# Tuning a minibinder against a Halomonadaceae glutathione peroxidase

The target is a glutathione peroxidase from Halomonadaceae: MKKIVATILVLAANSAWACPGYLDQTYRQLHSRDSINLCEAYEGQPMLVVNTASQCGFRGQFGELEELYQTYQDRGLAVVGFASDDFNQEADTEKEAADVCRVNYGVSFTMIAPTPVTGDNANPLFSMIRSQGEGPEWNFYKYVLNPEGALTASFPSRVAPSDEELVDAVESVLKQ

The starting design is a 72-residue minibinder: QQDDDDDDDYEEILLFLRMLEFFLKRFAKANGEERERLLEEFMEEMQAFLQEQEYQRRMRERRRRRLRRRRR

Computed backbone of the complex, before any changes:
Amino acid sequence: MKKIVATILVLAANSAWACPGYLDQTYRQLHSRDSINLCEAYEGQPMLVVNTASQCGFRGQFGELEELYQTYQDRGLAVVGFASDDFNQEADTEKEAADVCRVNYGVSFTMIAPTPVTGDNANPLFSMIRSQGEGPEWNFYKYVLNPEGALTASFPSRVAPSDEELVDAVESVLKQ
Amino acid sequence: QQDDDDDDDYEEILLFLRMLEFFLKRFAKANGEERERLLEEFMEEMQAFLQEQEYQRRMRERRRRRLRRRRR
Repeated sequence: MKKIVATILVLAANSAWACPGYLDQTYRQLHSRDSINLCEAYEGQPMLVVNTASQCGFRGQFGELEELYQTYQDRGLAVVGFASDDFNQEADTEKEAADVCRVNYGVSFTMIAPTPVTGDNANPLFSMIRSQGEGPEWNFYKYVLNPEGALTASFPSRVAPSDEELVDAVESVLKQ
Repeated sequence: QQDDDDDDDYEEILLFLRMLEFFLKRFAKANGEERERLLEEFMEEMQAFLQEQEYQRRMRERRRRRLRRRRR
């Protein structure tokens, strides 16, 4: 009797609050020695994930992403940018990449150091996105994750952070 | 100053050429339907690039006009 009760309690506890493995990953922050685990930082929060490059023609979207973050951060939205050179448009150094997003565009949301976002070597989060057929085909693809970490919407580069379609998707995952 | 504007123009040209090079590599490997999609995508990126460069030029000019007024 005691063994059965202990087994049930352990299984129930583990299944109720498990952060998805693709979010329970530690990434180094752009131009920093500091790292962040997305599960530890953002479990239970809706998240906007964007793959970026500082030398892309869409780089003005850094400013729009910051504006969206400022609008929604108090309602629990996390914004996380994943720098990547997979489309051959990232700066040669992390300092240059950080200067573009943080200094030129005023980005204050989390930026991750360059990592693969395409192919079989994609980082765990983008590997999950790829497994659903939504992998990025260019820089500044945007991905809306609900508070449980499930992908609910994806948008190509041309859909700006200010576009009604994207804003509506973000609103749909915020707590009421 | 005028030299800073010329350096900004040069950097814009280098960014354009980098975007064009990567587009051409993808375009050469693609088939007909994919080529149309890639061209549309490149034109959208180029439009975004040019709009951002125009915005940045306007912000620099507004700053210069404000500085000239302060010297009077």

The site on the target is mostly loops, made up of Gln55 to Phe58, Phe87 to Gln89, Glu137, Trp138 and Arg158. Helices contribute Arg59, Gly60 and Tyr105. The binder faces this mixed aromatic and polar surface with two helices.

All structures and effects described here come from computation, and none has been measured in an experiment. Each step mutates the parent sequence, meaning the best design up to that point, and is compared with it.

## Step 1: F16L

F16L leaves predicted binding essentially unchanged. Position 16 lies in the binder's first helix, where neither phenylalanine nor leucine makes a lasting contact with the target. The smaller side chain has no interaction to lose and finds no new one, so the parent sequence stays.

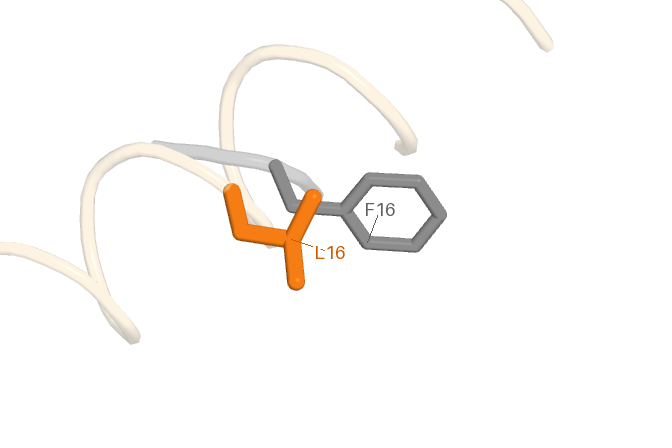
F16L, with the old side chain in gray and the new one in orange; target residues, blue in these close-ups, are too distant to be drawn here. Here and below, any dashes link polar atoms that lie close in one sampled model; only those that persist from model to model count as bonds in the text.

## Step 2: E52W

With E52W, the binder is far less likely to bind, by the model. Glu52, in the second helix, rests against the target's Gly60 and Tyr105 and forms a hydrogen bond with the tyrosine. The tryptophan variant has no reliable placement on the target. A large ring probably fits poorly here, and it cannot accept a hydrogen bond as a carboxylate does. Glu52 is kept.

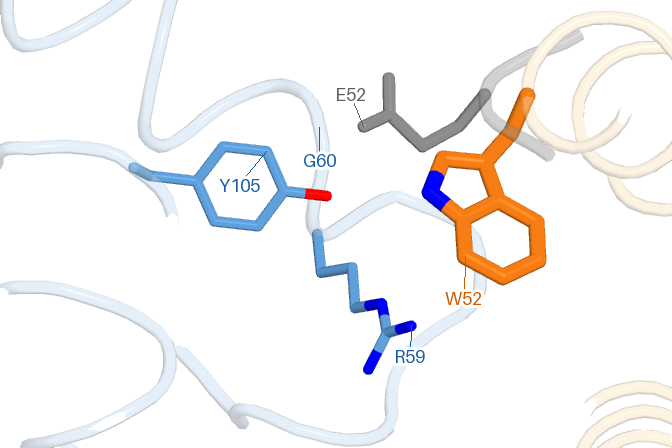
E52W, laid onto the earlier design's pose, with the target's Arg59, Gly60 and Tyr105.

## Step 3: E44F

The predicted effect of E44F is neutral. Glu44, in the second helix, both lies against the target's Arg158 and forms a salt bridge with it. Phenylalanine gives up the salt bridge but keeps the packing. Aromatic rings often stack well on arginine, which may make up for the lost charge pair. Without a gain, the mutation is not adopted.

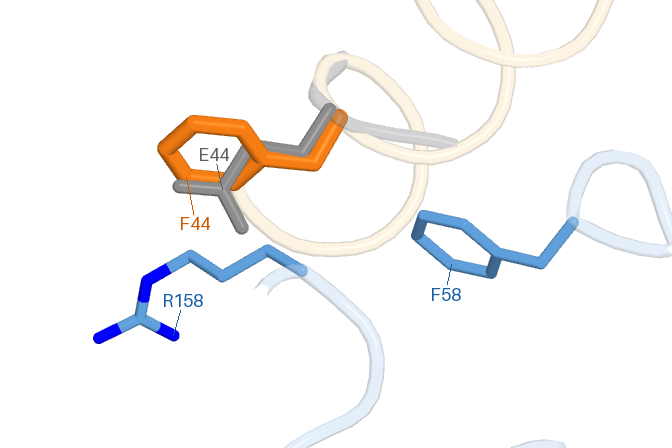
E44F beside the target's Phe58 and Arg158.

## Step 4: R26F

R26F is about level with the parent sequence by the score. Arg26, in the first helix, leans on the target's Trp138, whereas phenylalanine only grazes Asp86 of the target.

Other binder residues pick up contacts: Arg18 forms a salt bridge with the target's Asp92, Arg37 meets Glu137, and Glu41 hydrogen-bonds to Tyr141. These gains may offset the loss, and Arg26 remains.

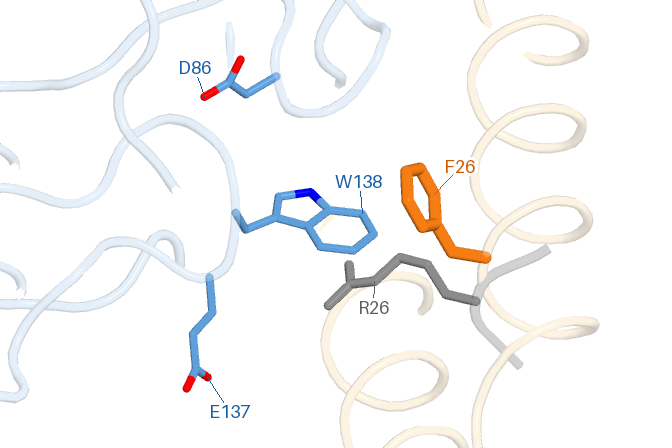
R26F with the target's Asp86, Glu137 and Trp138.

## Step 5: F49P

F49P is predicted to impair binding severely. Phe49, in the second helix, sits against the target's Gly57, and the two share a hydrogen bond between their backbones. With proline, the model finds no convincing arrangement of the complex.

Glycine has no side chain, so a binder can come very close to it. Removing the ring and disturbing the helix probably both spoil that close fit. The parent sequence keeps Phe49.

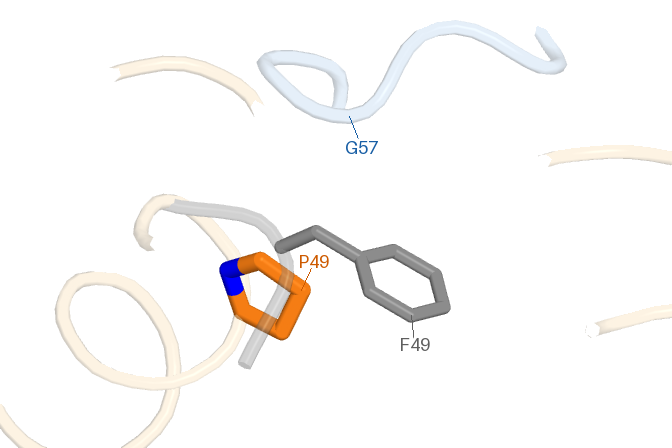
F49P next to the target's Gly57.

## Step 6: Q53R

By the model, Q53R makes the binder neither more nor less likely to bind. Gln53, in the second helix, only brushes the target's Arg59, and the new arginine makes no persistent contact. The binder's Phe49 also loses its packing on Gly57, with no evident cost in this variant. Position 53 seems peripheral, and it stays glutamine.

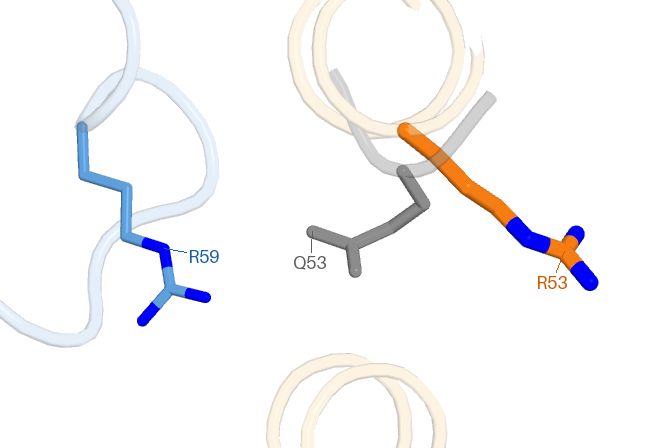
Q53R near the target's Arg59.

## Step 7: F49T

The predicted effect of F49T is strongly negative. Phenylalanine's packing and backbone hydrogen bond with the target's Gly57 again give way to a complex with no dependable pose.

Threonine has an ordinary backbone, so proline's peculiar geometry cannot be the whole story at this position. Both replacements are smaller than phenylalanine and less suited to a helix, and either shortcoming could matter. Phe49 stays.

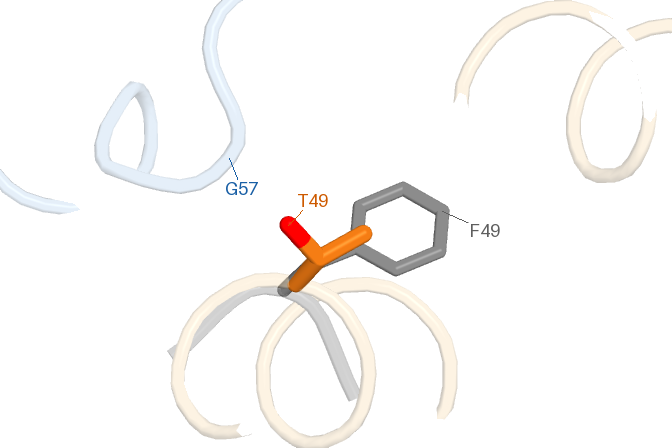
F49T next to the target's Gly57.

## Step 8: E41W

E41W is far inferior by the score. Glu41, in the second helix, sits close to the target's Glu137, an unfavorable pairing of negative charges. Tryptophan removes that pairing, yet the variant cannot be placed on the target with confidence. Its broad, rigid ring may be too much for the available space. The mutation is dropped.

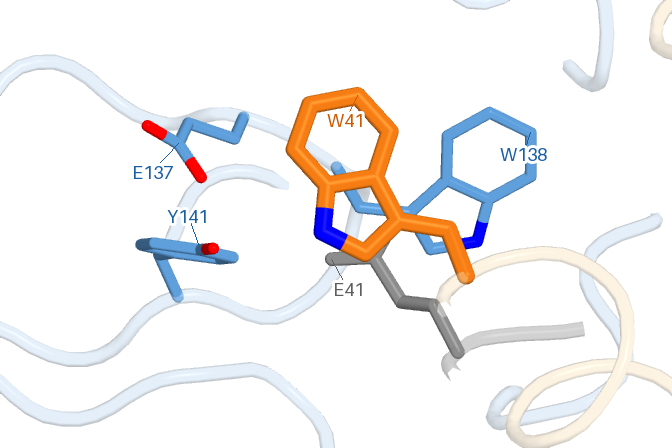
E41W with the target's Glu137, Trp138 and Tyr141.

## Step 9: L15D

L15D makes the binder much less likely to bind, by the model. Leu15, in the first helix, lies against the target's Gln55 and Arg59. Aspartate might seem a natural partner for that arginine, but no trustworthy pose emerges. A short, charged side chain is costly to shield from water and is a poor helix former, which could explain the result. Leu15 is retained.

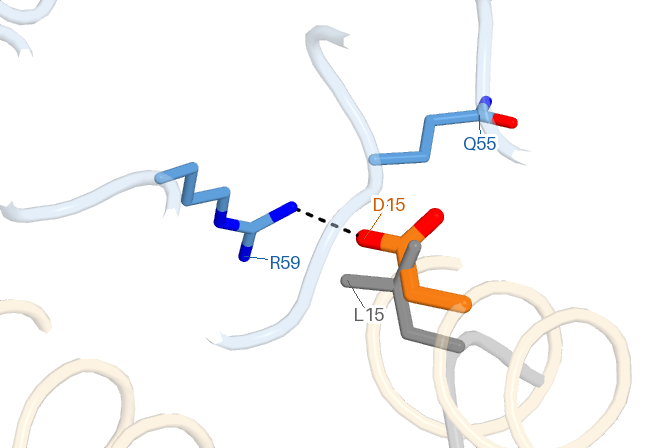
L15D with the target's Gln55 and Arg59.

## Step 10: E41M

E41M is predicted to improve binding. Where glutamate brought a like charge near the target's Glu137, methionine nestles against both Glu137 and Trp138. It is uncharged like tryptophan, but slim and flexible, so it probably relieves the repulsion without crowding the site.

The surrounding interface shifts too. The binder's Glu12 gains a salt bridge with the target's Arg59, Phe23 reaches Trp138, and Ala48 meets Gly57. Meanwhile the binder's Arg26 leaves Trp138, and Glu45 stops packing on Gly57 and Phe58. This variant becomes the parent sequence.

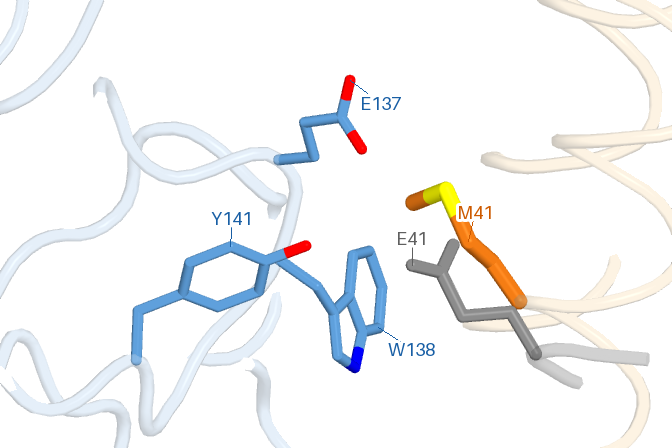
E41M with the target's Glu137, Trp138 and Tyr141.

## Step 11: E45R

For E45R, the predicted effect is large and negative. Glu45, in the second helix, hydrogen-bonds to the backbone of the target's Gly57 and to Trp138, which it also packs against. The arginine variant has no credible bound pose.

Glutamate accepts hydrogen bonds, while arginine is longer, oppositely charged and a donor. This spot most likely needs an acceptor of about glutamate's reach, and Glu45 is kept.

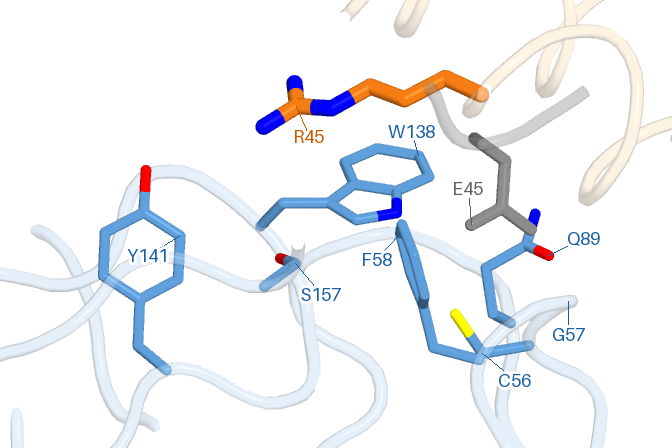
E45R among the target's Cys56, Gly57, Phe58, Gln89, Trp138, Tyr141 and Ser157.

## Step 12: E44S

The E44S variant is inferior by the score. Glutamate's salt bridge and packing with the target's Arg158 dwindle to serine's faint touch on Arg158 and Phe58. The binder's Glu45 regains its packing on Phe58, but that is evidently not enough.

Since phenylalanine is tolerated here, the likely requirement is a side chain large enough to lie against the arginine, charged or not. Glu44 remains.

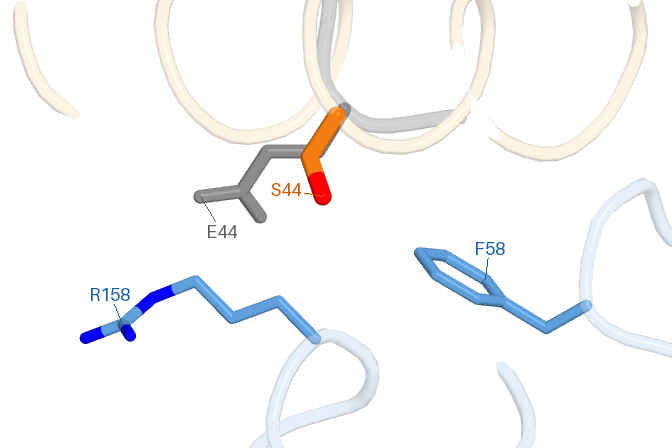
E44S beside the target's Phe58 and Arg158.

## Step 13: E12L

E12L is predicted to impair binding. Glu12, in the first helix, forms a salt bridge with the target's Arg59, while leucine makes no stable contact. The binder's Glu52 also loses its packing on that arginine. The charge pair may help hold this edge of the interface in place, and the parent sequence keeps it.

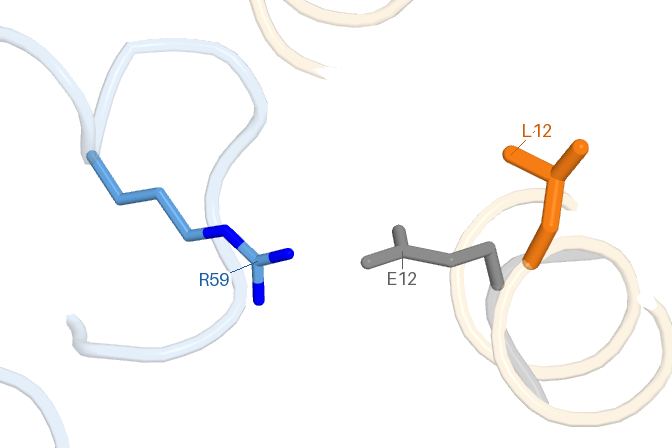
E12L near the target's Arg59.

## Step 14: L15A

With L15A, the binder is more likely to bind, by the model. In the parent sequence, Leu15 rests on the target's Gln55. Alanine gives up that contact, and a hydrogen bond appears between its backbone and the target's Gln89.

A smaller side chain may let the first helix settle closer. Unlike aspartate, alanine adds no charge and suits a helix well. L15A joins E41M in the parent sequence.

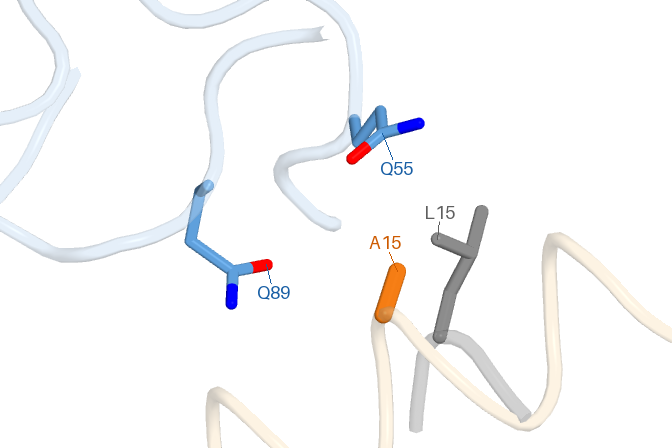
L15A with the target's Gln55 and Gln89.

## Step 15: F23A

F23A is predicted to impair binding greatly. Phe23, in the first helix, packs against the target's Trp138, and alanine is too short to keep that contact.

The binder's Ala15 also loses its hydrogen bond to the target's Gln89, and Arg18 loses those to Gln55 and the Asn88 backbone. New contacts from the binder's Arg18, Phe22 and Arg26, to Asp92, Asn88 and Glu137 respectively, do not compensate. The ring may help position the whole helix, and Phe23 stays.

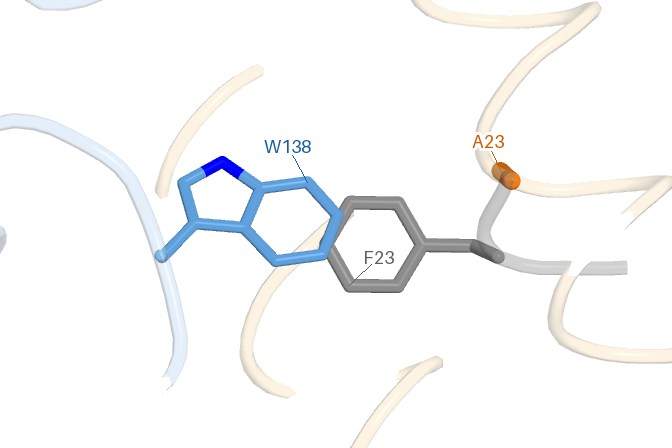
F23A beside the target's Trp138.

## Step 16: F22V, A28S and R35Q

Together, F22V, A28S and R35Q give a design that is superior by the score. In the first helix, Phe22 lies against the target's Phe87 and Trp138, while valine fits against Asn88, Gln89 and Trp138. Position 28 in the first helix and position 35 in the second have no regular contact with the target before or after.

Elsewhere, the binder's Arg26 and Met41 regain packing on the target's Trp138, and Glu45 reaches Cys56. The hydrogen bonds from the binder's Ala15 and Arg18 to Gln89, Gln55 and Asn88 disappear. Only F22V changes a contacting side chain, but none of the three is tested alone, so the credit cannot be assigned. All three are carried forward.

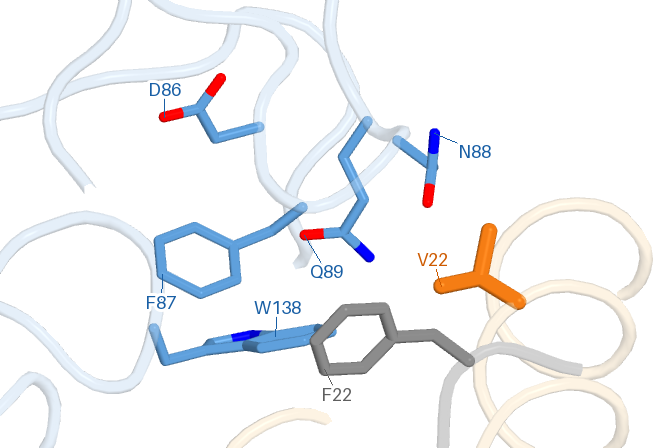
F22V with the target's Asp86, Phe87, Asn88, Gln89 and Trp138.

## Step 17: R72Q

R72Q has no appreciable predicted effect. Position 72 is the binder's C-terminal residue and lies in a loop, where neither arginine nor glutamine holds a contact with the target. The parent sequence is left as it is.

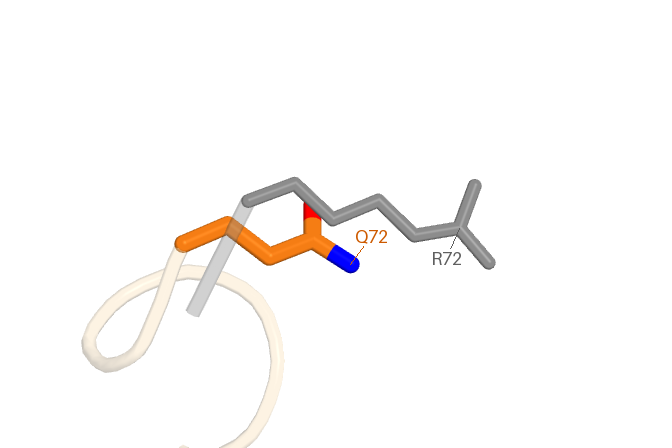
R72Q, with no target residue close enough to be drawn.

## The resulting design

The best design is the one from step 16, carrying L15A, F22V, A28S, R35Q and E41M: QQDDDDDDDYEEILAFLRMLEVFLKRFSKANGEEQERLLEMFMEEMQAFLQEQEYQRRMRERRRRRLRRRRR

It is far more likely to bind than the starting design, by the model, and its interface is predicted with confidence.

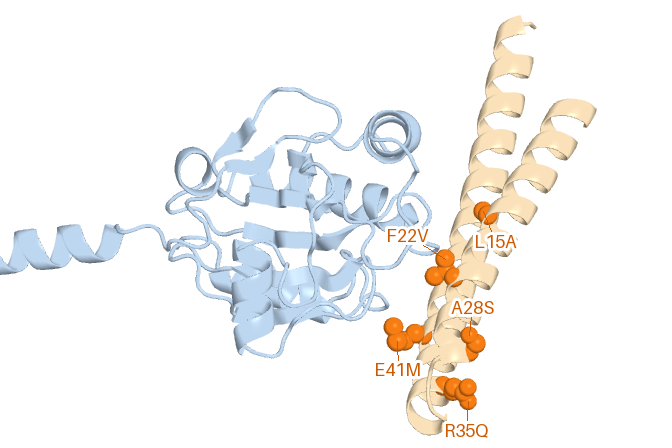
The whole final complex, with the target in pale blue, the binder in pale orange and the side chains that differ from the start as orange spheres.

## What this target wants from a binder

The predictions favor a second helix fitted closely to the target's Gly57. The binder's Glu45 supplies hydrogen bonds to the Gly57 backbone, Gln89 and Trp138. Phe49 lies against Gly57, Ala48 against Phe58, and Glu52 hydrogen-bonds to Tyr105. Arginine at 45, proline or threonine at 49 and tryptophan at 52 all carry large predicted penalties.

The target's Trp138 is the other focus, touched by the binder's Val22, Arg26 and Met41. A flexible, uncharged side chain is favored at 41, over either an acid or a bulky ring. Phe23 is worth keeping, although it is not among the final design's main contacts, and position 15 does best with small, neutral alanine.

Around the edges, the binder's Arg37 pairs with the target's Glu137, and position 44 needs enough side chain to lie against Arg158. The predictions also favor glutamate over leucine at 12, near the target's Arg59. The mutations tried at binder positions 16, 26, 53 and 72 make little predicted difference.